Minibinder design against an EthD domain-containing protein

The target was an EthD domain-containing protein from Bacillales.

Target sequence: MAKMVIMYEEPKDKEKFDEHYFNVHVPLGRNIPNIIKDSVHRVVGSQNTQLNLYLITILEFENMEKLQKAFASPEAKLAEEDGQNFFQYLEKPPIISIID

Starting binder sequence: SRIRQQILEDLEELRAVVTEREYGVQFRVLMMTETLEDSDDSNEEALEILENQADHAEDAARGSSRRIRRIIRRIKRRARRLRQ

Computed backbone of the complex, before any changes:
Amino acid sequence: MAKMVIMYEEPKDKEKFDEHYFNVHVPLGRNIPNIIKDSVHRVVGSQNTQLNLYLITILEFENMEKLQKAFASPEAKLAEEDGQNFFQYLEKPPIISIID
Amino acid sequence: SRIRQQILEDLEELRAVVTEREYGVQFRVLMMTETLEDSDDSNEEALEILENQADHAEDAARGSSRRIRRIIRRIKRRARRLRQ
């Protein structure tokens, strides 16, 4: 099992970030091949961190090879390019982790 | 392999000079590193993925410094050589 965890800190414009992220970005991300499960979670609280965490997206894959192939796909390129459309609403880029 | 190790060293050099302004390059450094660490030179599909990741890194680095673009070109060249 392999997962990509994408953490966003609080956007400077939450309304515009949410509108674009959920209506445009999430659908593009769902086109990425090999995803077993995707989920989006609002952060309701954090402890022992300086990060102002707002939203966490988790993408699950069968294994690391499937994850790597997925992010080499043209669908992943489109989702990555769409990031330019909502990064203007962010103070910082997302924090990305790959976990097993 | 020696070429694989050279690419890993290039990725470490790239990681040291990129900032959050080069977010797309940072992402590709992560992906290329994981691809190399999860495979060997006999895995032709992984090597094709690596070359694709290097292409994406070059695209993401449009507008980046000459140093960053130079390191990426070197990675791309070595990835192609590793595949052959």

All structures and binding outcomes here were computed, and none was measured.

The first candidate, G24Q+H56E, was predicted to leave binding about where it started. On the binder's second helix, Q24 packed against target E80, which glycine had only grazed. On the third helix, E56 formed a salt bridge with target K77 but gave up the histidine's packing on target A72. These changes may have offset each other, and the starting design remained the parent.

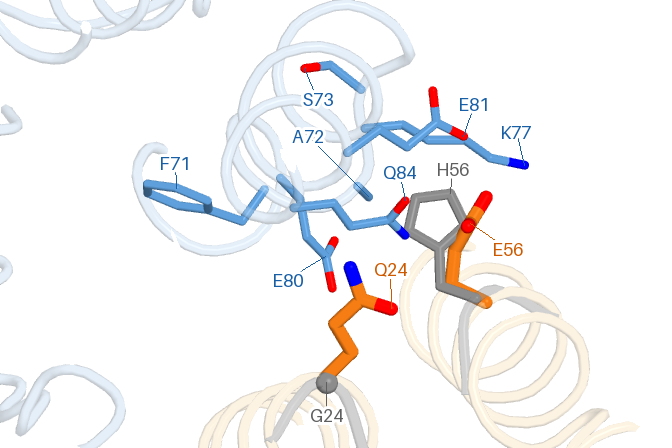
G24Q and H56E near target A72, K77 and E80, with old side chains in gray, new ones in orange and target residues in blue. In every panel, a dashed line is a polar contact in that particular model; the description keeps to bonds found in a majority of the models.

Were the binder to take on Y23I+D38M, the expected result would be a loss of binding. In the parent's second helix, Y23 lay against target F87, P93, P94 and I96, and D38 against target M64. The candidate could not be placed reliably, so its contacts were unknown. Isoleucine may have been too small to cover that hydrophobic patch, though D38M could also have contributed. Neither was kept.

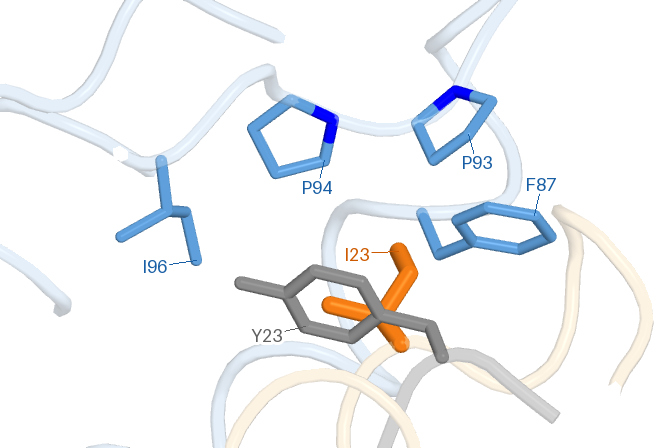
Y23I beside target F87, P93, P94 and I96.

Candidate E20I+V29I showed a loss in predicted affinity and was dropped. In a binder loop, I20 kept the glutamate's contact with target P93 and added K92, while binder position 29 made no stable contact in either form. Binder Y23 lost its own packing on P93, so the new loop contact may have come at a neighbor's expense.

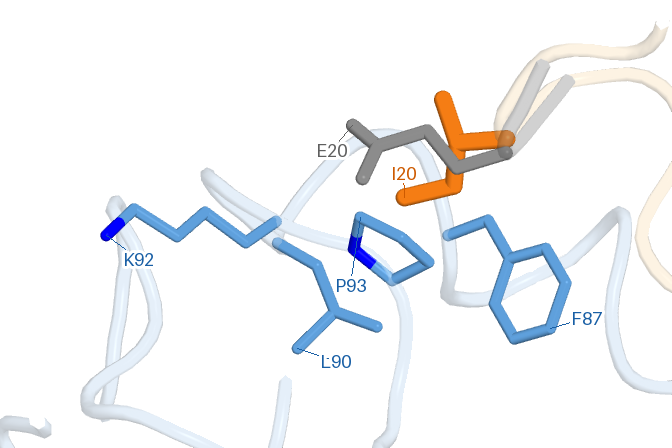
E20I near target K92 and P93, with the old binder laid onto the new pose.

The H56D+D59Y mutations compromised predicted affinity and were discarded. Binder H56 had rested on target A72 and K77, and binder D59 had formed a salt bridge with K77. No trustworthy pose emerged. Since glutamate had been tolerated at position 56, negative charge there seemed an unlikely cause. The shorter reach of aspartate, or the loss of the D59 charge pair, was more plausible.

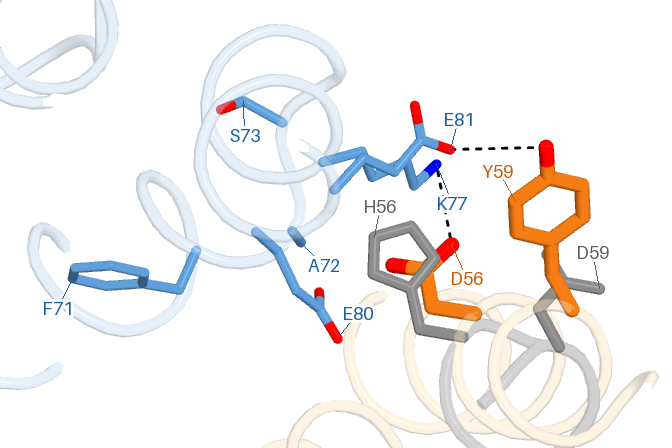
H56D and D59Y near target A72, K77 and E81.

When introduced into the binder, E34L+T35V improved modelled binding, and this candidate became the parent. On the second helix, L34 traded a backbone hydrogen bond to target Q68 for packing on M64 and Q68. V35 settled against Q68, which the similarly shaped threonine had only brushed. Nearby, binder M31 shifted from target L67 and Q68 toward I98, and binder Q53 gained a hydrogen bond to the target F71 backbone. Nonpolar side chains apparently suited the methionine and the aliphatic part of the glutamine, although neither mutation was tested alone.

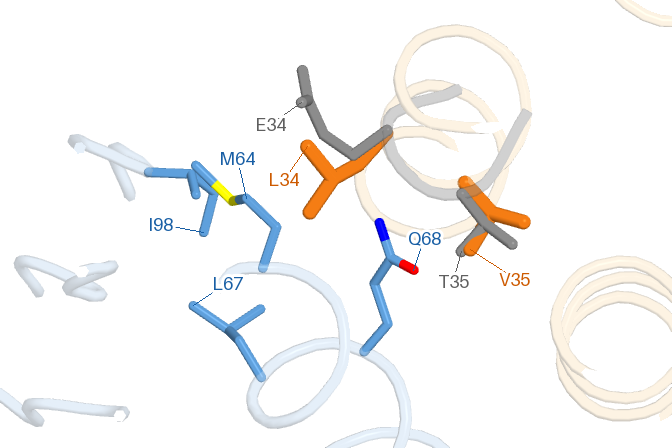
E34L and T35V beside target M64, L67, Q68 and I98.

The F27Y+I49V form of the binder was predicted to grip the target less tightly and was set aside. Binder F27 had packed on target M4, F71 and I96, whereas tyrosine lost F71 and touched E80 instead. On the third helix, V49 kept the isoleucine's contacts with target Q68 and K69 and added A72. Suspicion therefore fell on the tyrosine, whose hydroxyl may have fitted poorly among nonpolar residues.

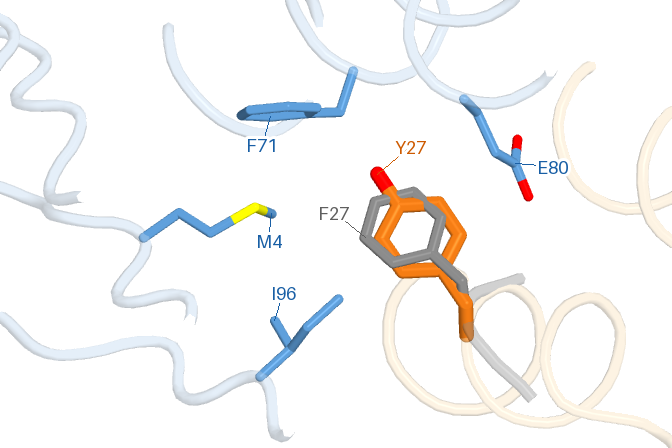
F27Y among target M4, F71, E80 and I96.

For Y23L+L34H, the prediction was a large drop in binding, and the parent stayed. The candidate replaced the ring lying on target F87 and P93 and put a polar side chain where leucine had covered target M64 and Q68. The model found no dependable pose. As with Y23I, this suggested a need for the tyrosine, but a second mutation again clouded the cause.

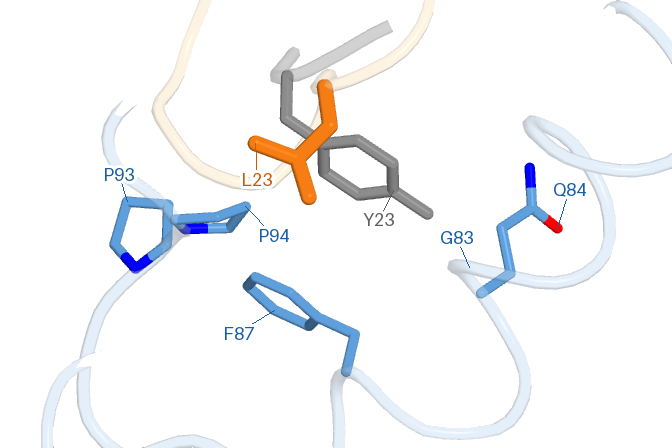
Y23L near target G83, Q84, F87 and P93.

With R28Y+N52F, the binder would be expected to bind much as the parent did. R28, on the second helix, had made a salt bridge with target E80 and a hydrogen bond to the F71 backbone. Tyrosine replaced both with packing on E80, so the charge pair appeared dispensable. On the third helix, F52 made less contact with target A72 than the smaller asparagine had. The pair was not adopted.

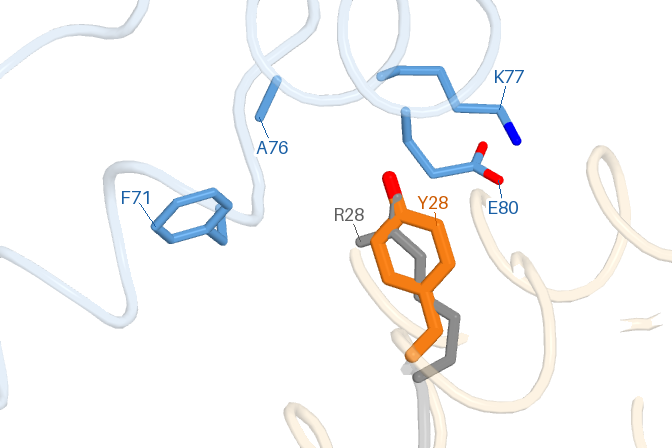
R28Y beside target F71, A76, K77 and E80.

Candidate R28Y+I49V gave a gain in computed affinity and became the parent. Binder Y28 again packed on target E80, and V49 again added A72 to its Q68 and K69 contacts. Binder M31 reached target M4, while binder Q53 moved its hydrogen bond from the backbone of target F71 to that of Q68. The smaller valine may have let the helices seat better. Each mutation had already appeared without benefit beside another partner, so either those partners had masked a gain or these two worked together.

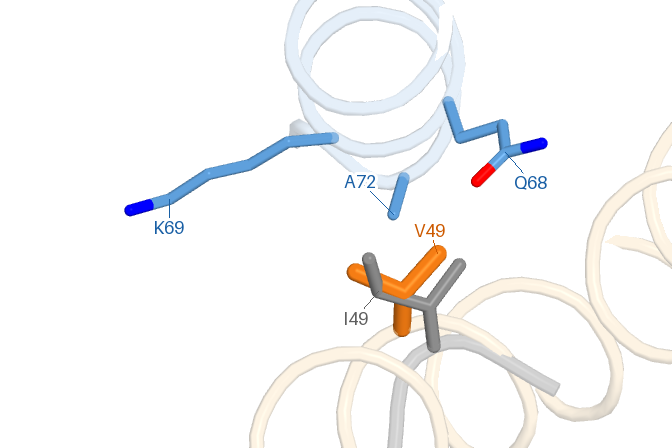
I49V beside target Q68, K69 and A72.

The V17A+Q53L mutations boosted predicted affinity and were carried forward. Position 17, on the binder's first helix, had no lasting target contact before or after. On the third helix, L53 gave up the glutamine's hydrogen bond to the target Q68 backbone but kept its packing on A72. Binder M31 regained target Q68 while leaving M4 and I98. Leucine plausibly made a better neighbor for the alanine's methyl group, though an indirect effect of V17A could not be excluded.

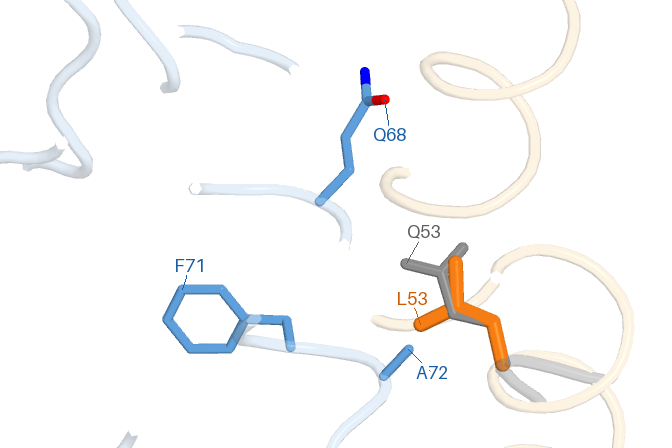
Q53L near target Q68, F71 and A72.

Introduced into this parent, M31L+N52D had little effect on modelled binding and was not retained. Binder L31 kept target F71 but lost the methionine's reach to L67 and Q68, and D52 only skimmed target A72. Binder L30 picked up packing on target I98, which may have compensated.

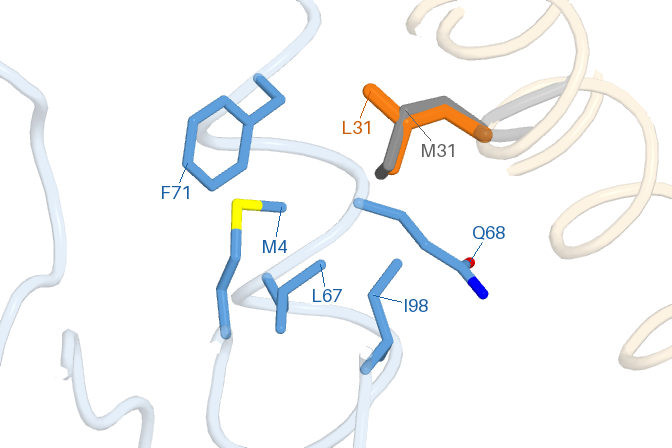
M31L among target M4, L67, Q68, F71 and I98.

The E20D+Y28W form was predicted to hold the target about as tightly as the parent, which stayed in place. Binder D20 preserved the contact with target P93. W28 spread beyond target E80 onto F71, A76 and K77, while binder M31 lost target Q68. There was room for a larger ring, but the broader contact brought no evident advantage.

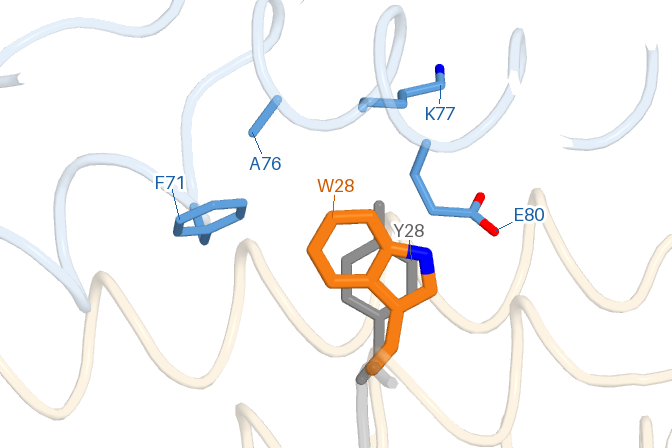
Y28W beside target F71, A76, K77 and E80.

The predicted call on V35L+D38Y was reduced binding, so both mutations were dropped. Binder L35 still packed on target Q68, but Y38 exchanged the aspartate's hydrogen bond to Q68 for packing on M64. Binder M31 also lost target L67. Added bulk at this end of the second helix may have disturbed the fit, or the aspartate's hydrogen bond may have been missed.

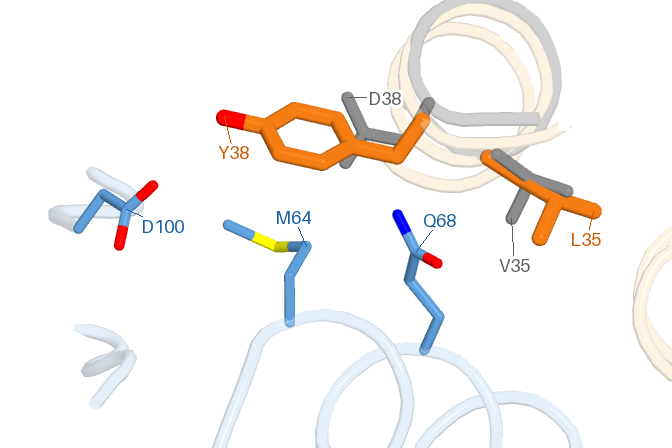
V35L and D38Y near target M64, Q68 and D100.

Were the binder to carry F27M+H56Y, its predicted binding would weaken. Binder M27 lost target M4 and F71, keeping I96 and touching E80, a shift resembling that of F27Y. Binder H56 had hydrogen-bonded to the backbone of target A72 and S73. Tyrosine kept the bond to A72 but only packed on S73. Either change could have been responsible, and neither was kept.

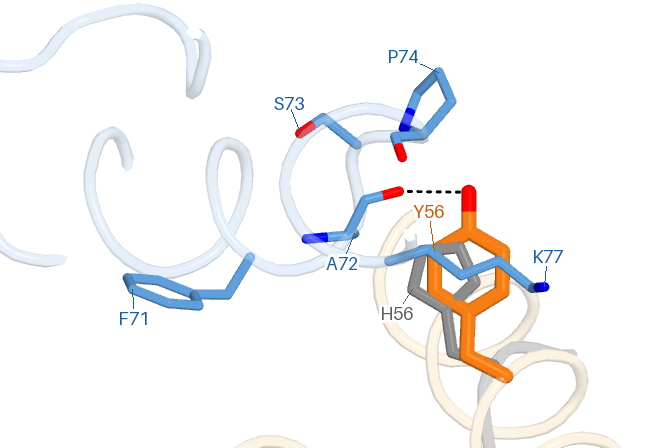
H56Y near target A72, S73 and K77.

Candidate V35A+V49L suffered a large loss in computed affinity and was rejected. Binder A35 was left with only a glancing contact on target Q68, undoing the valine's packing. L49 touched the same target residues as valine, Q68, K69 and A72, but binder N52 lost A72 and binder E45 came close to the like-charged target E65. A gap at position 35 and a poorer shape at 49 may both have mattered.

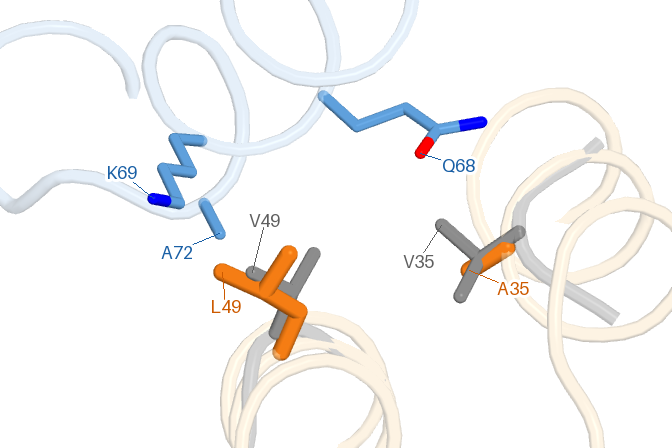
V35A and V49L beside target Q68, K69 and A72.

The E20V+L30W mutations left predicted affinity essentially intact, and the parent was unchanged. Binder V20 loosened the loop's contact with target P93. On the second helix, W30 lay along target strand residues I96, S97 and I98, where leucine had only grazed I98. As with Y28W, more contact from a tryptophan did not bring a net gain.

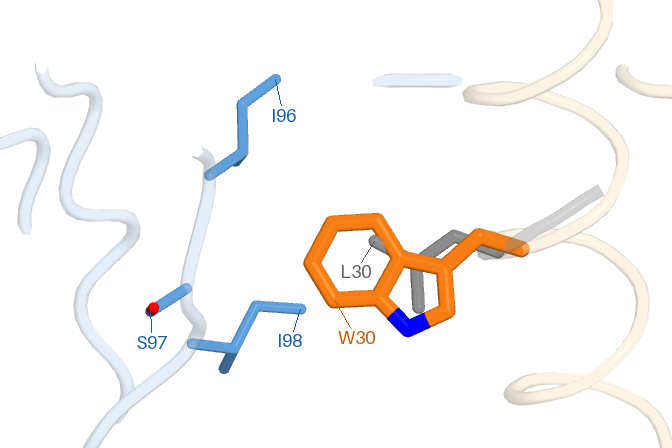
L30W along target I96, S97 and I98.

When introduced together, E20G+F27L made no clear difference to modelled binding and were not adopted. Binder G20 lost target P93, and L27 only lightly touched target M4, F71, E80 and I96. Binder Y28 gained a hydrogen bond to target E80, and binder L30 packed on I98, perhaps making up the difference. An aromatic ring at position 27 was thus not strictly required, although the contacts did not fully explain why this candidate fared better than those with tyrosine or methionine there.

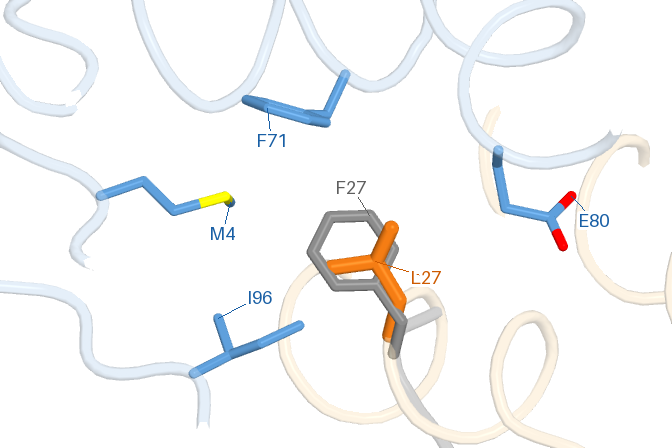
F27L among target M4, F71, E80 and I96.

The best design overall carried V17A+R28Y+E34L+T35V+I49V+Q53L. It was predicted to bind far better than the starting design, with a confidently modelled interface.

Final binder sequence: SRIRQQILEDLEELRAAVTEREYGVQFYVLMMTLVLEDSDDSNEEALEVLENLADHAEDAARGSSRRIRRIIRRIKRRARRLRQ

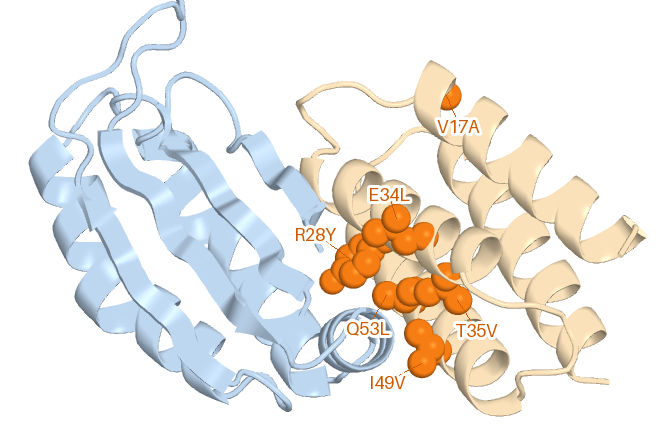
The whole final complex, with the target in pale blue, the binder in pale orange and side chains that differ from the start as orange spheres.

The predictions favored a largely nonpolar face on the binder's second and third helices. Binder Y23 covered target F87 and P93 and hydrogen-bonded to the G83 and Q84 backbone. F27 packed on target M4, F71 and I96, M31 on L67, Q68 and F71, and Y28 on E80. Around target Q68 and A72, the preference was for modest aliphatic side chains, namely valine at binder positions 35 and 49 and leucine at 53. Leucine also suited position 34, which ended up against target I98. Polar contacts completed the interface, with binder D38 bonding to target Q68, H56 to the A72 and S73 backbone, and E45 and D59 pairing with K69 and K77.

The predictions argued against aliphatic replacements for binder Y23, tyrosine or methionine at 27, histidine at 34, resizing the valines and replacing D38 or D59, with the caution that every mutation was tested in a pair. Binder positions 20, 30 and 52 accepted some variation, and tryptophan at 28 or 30 added contact without improving predicted binding.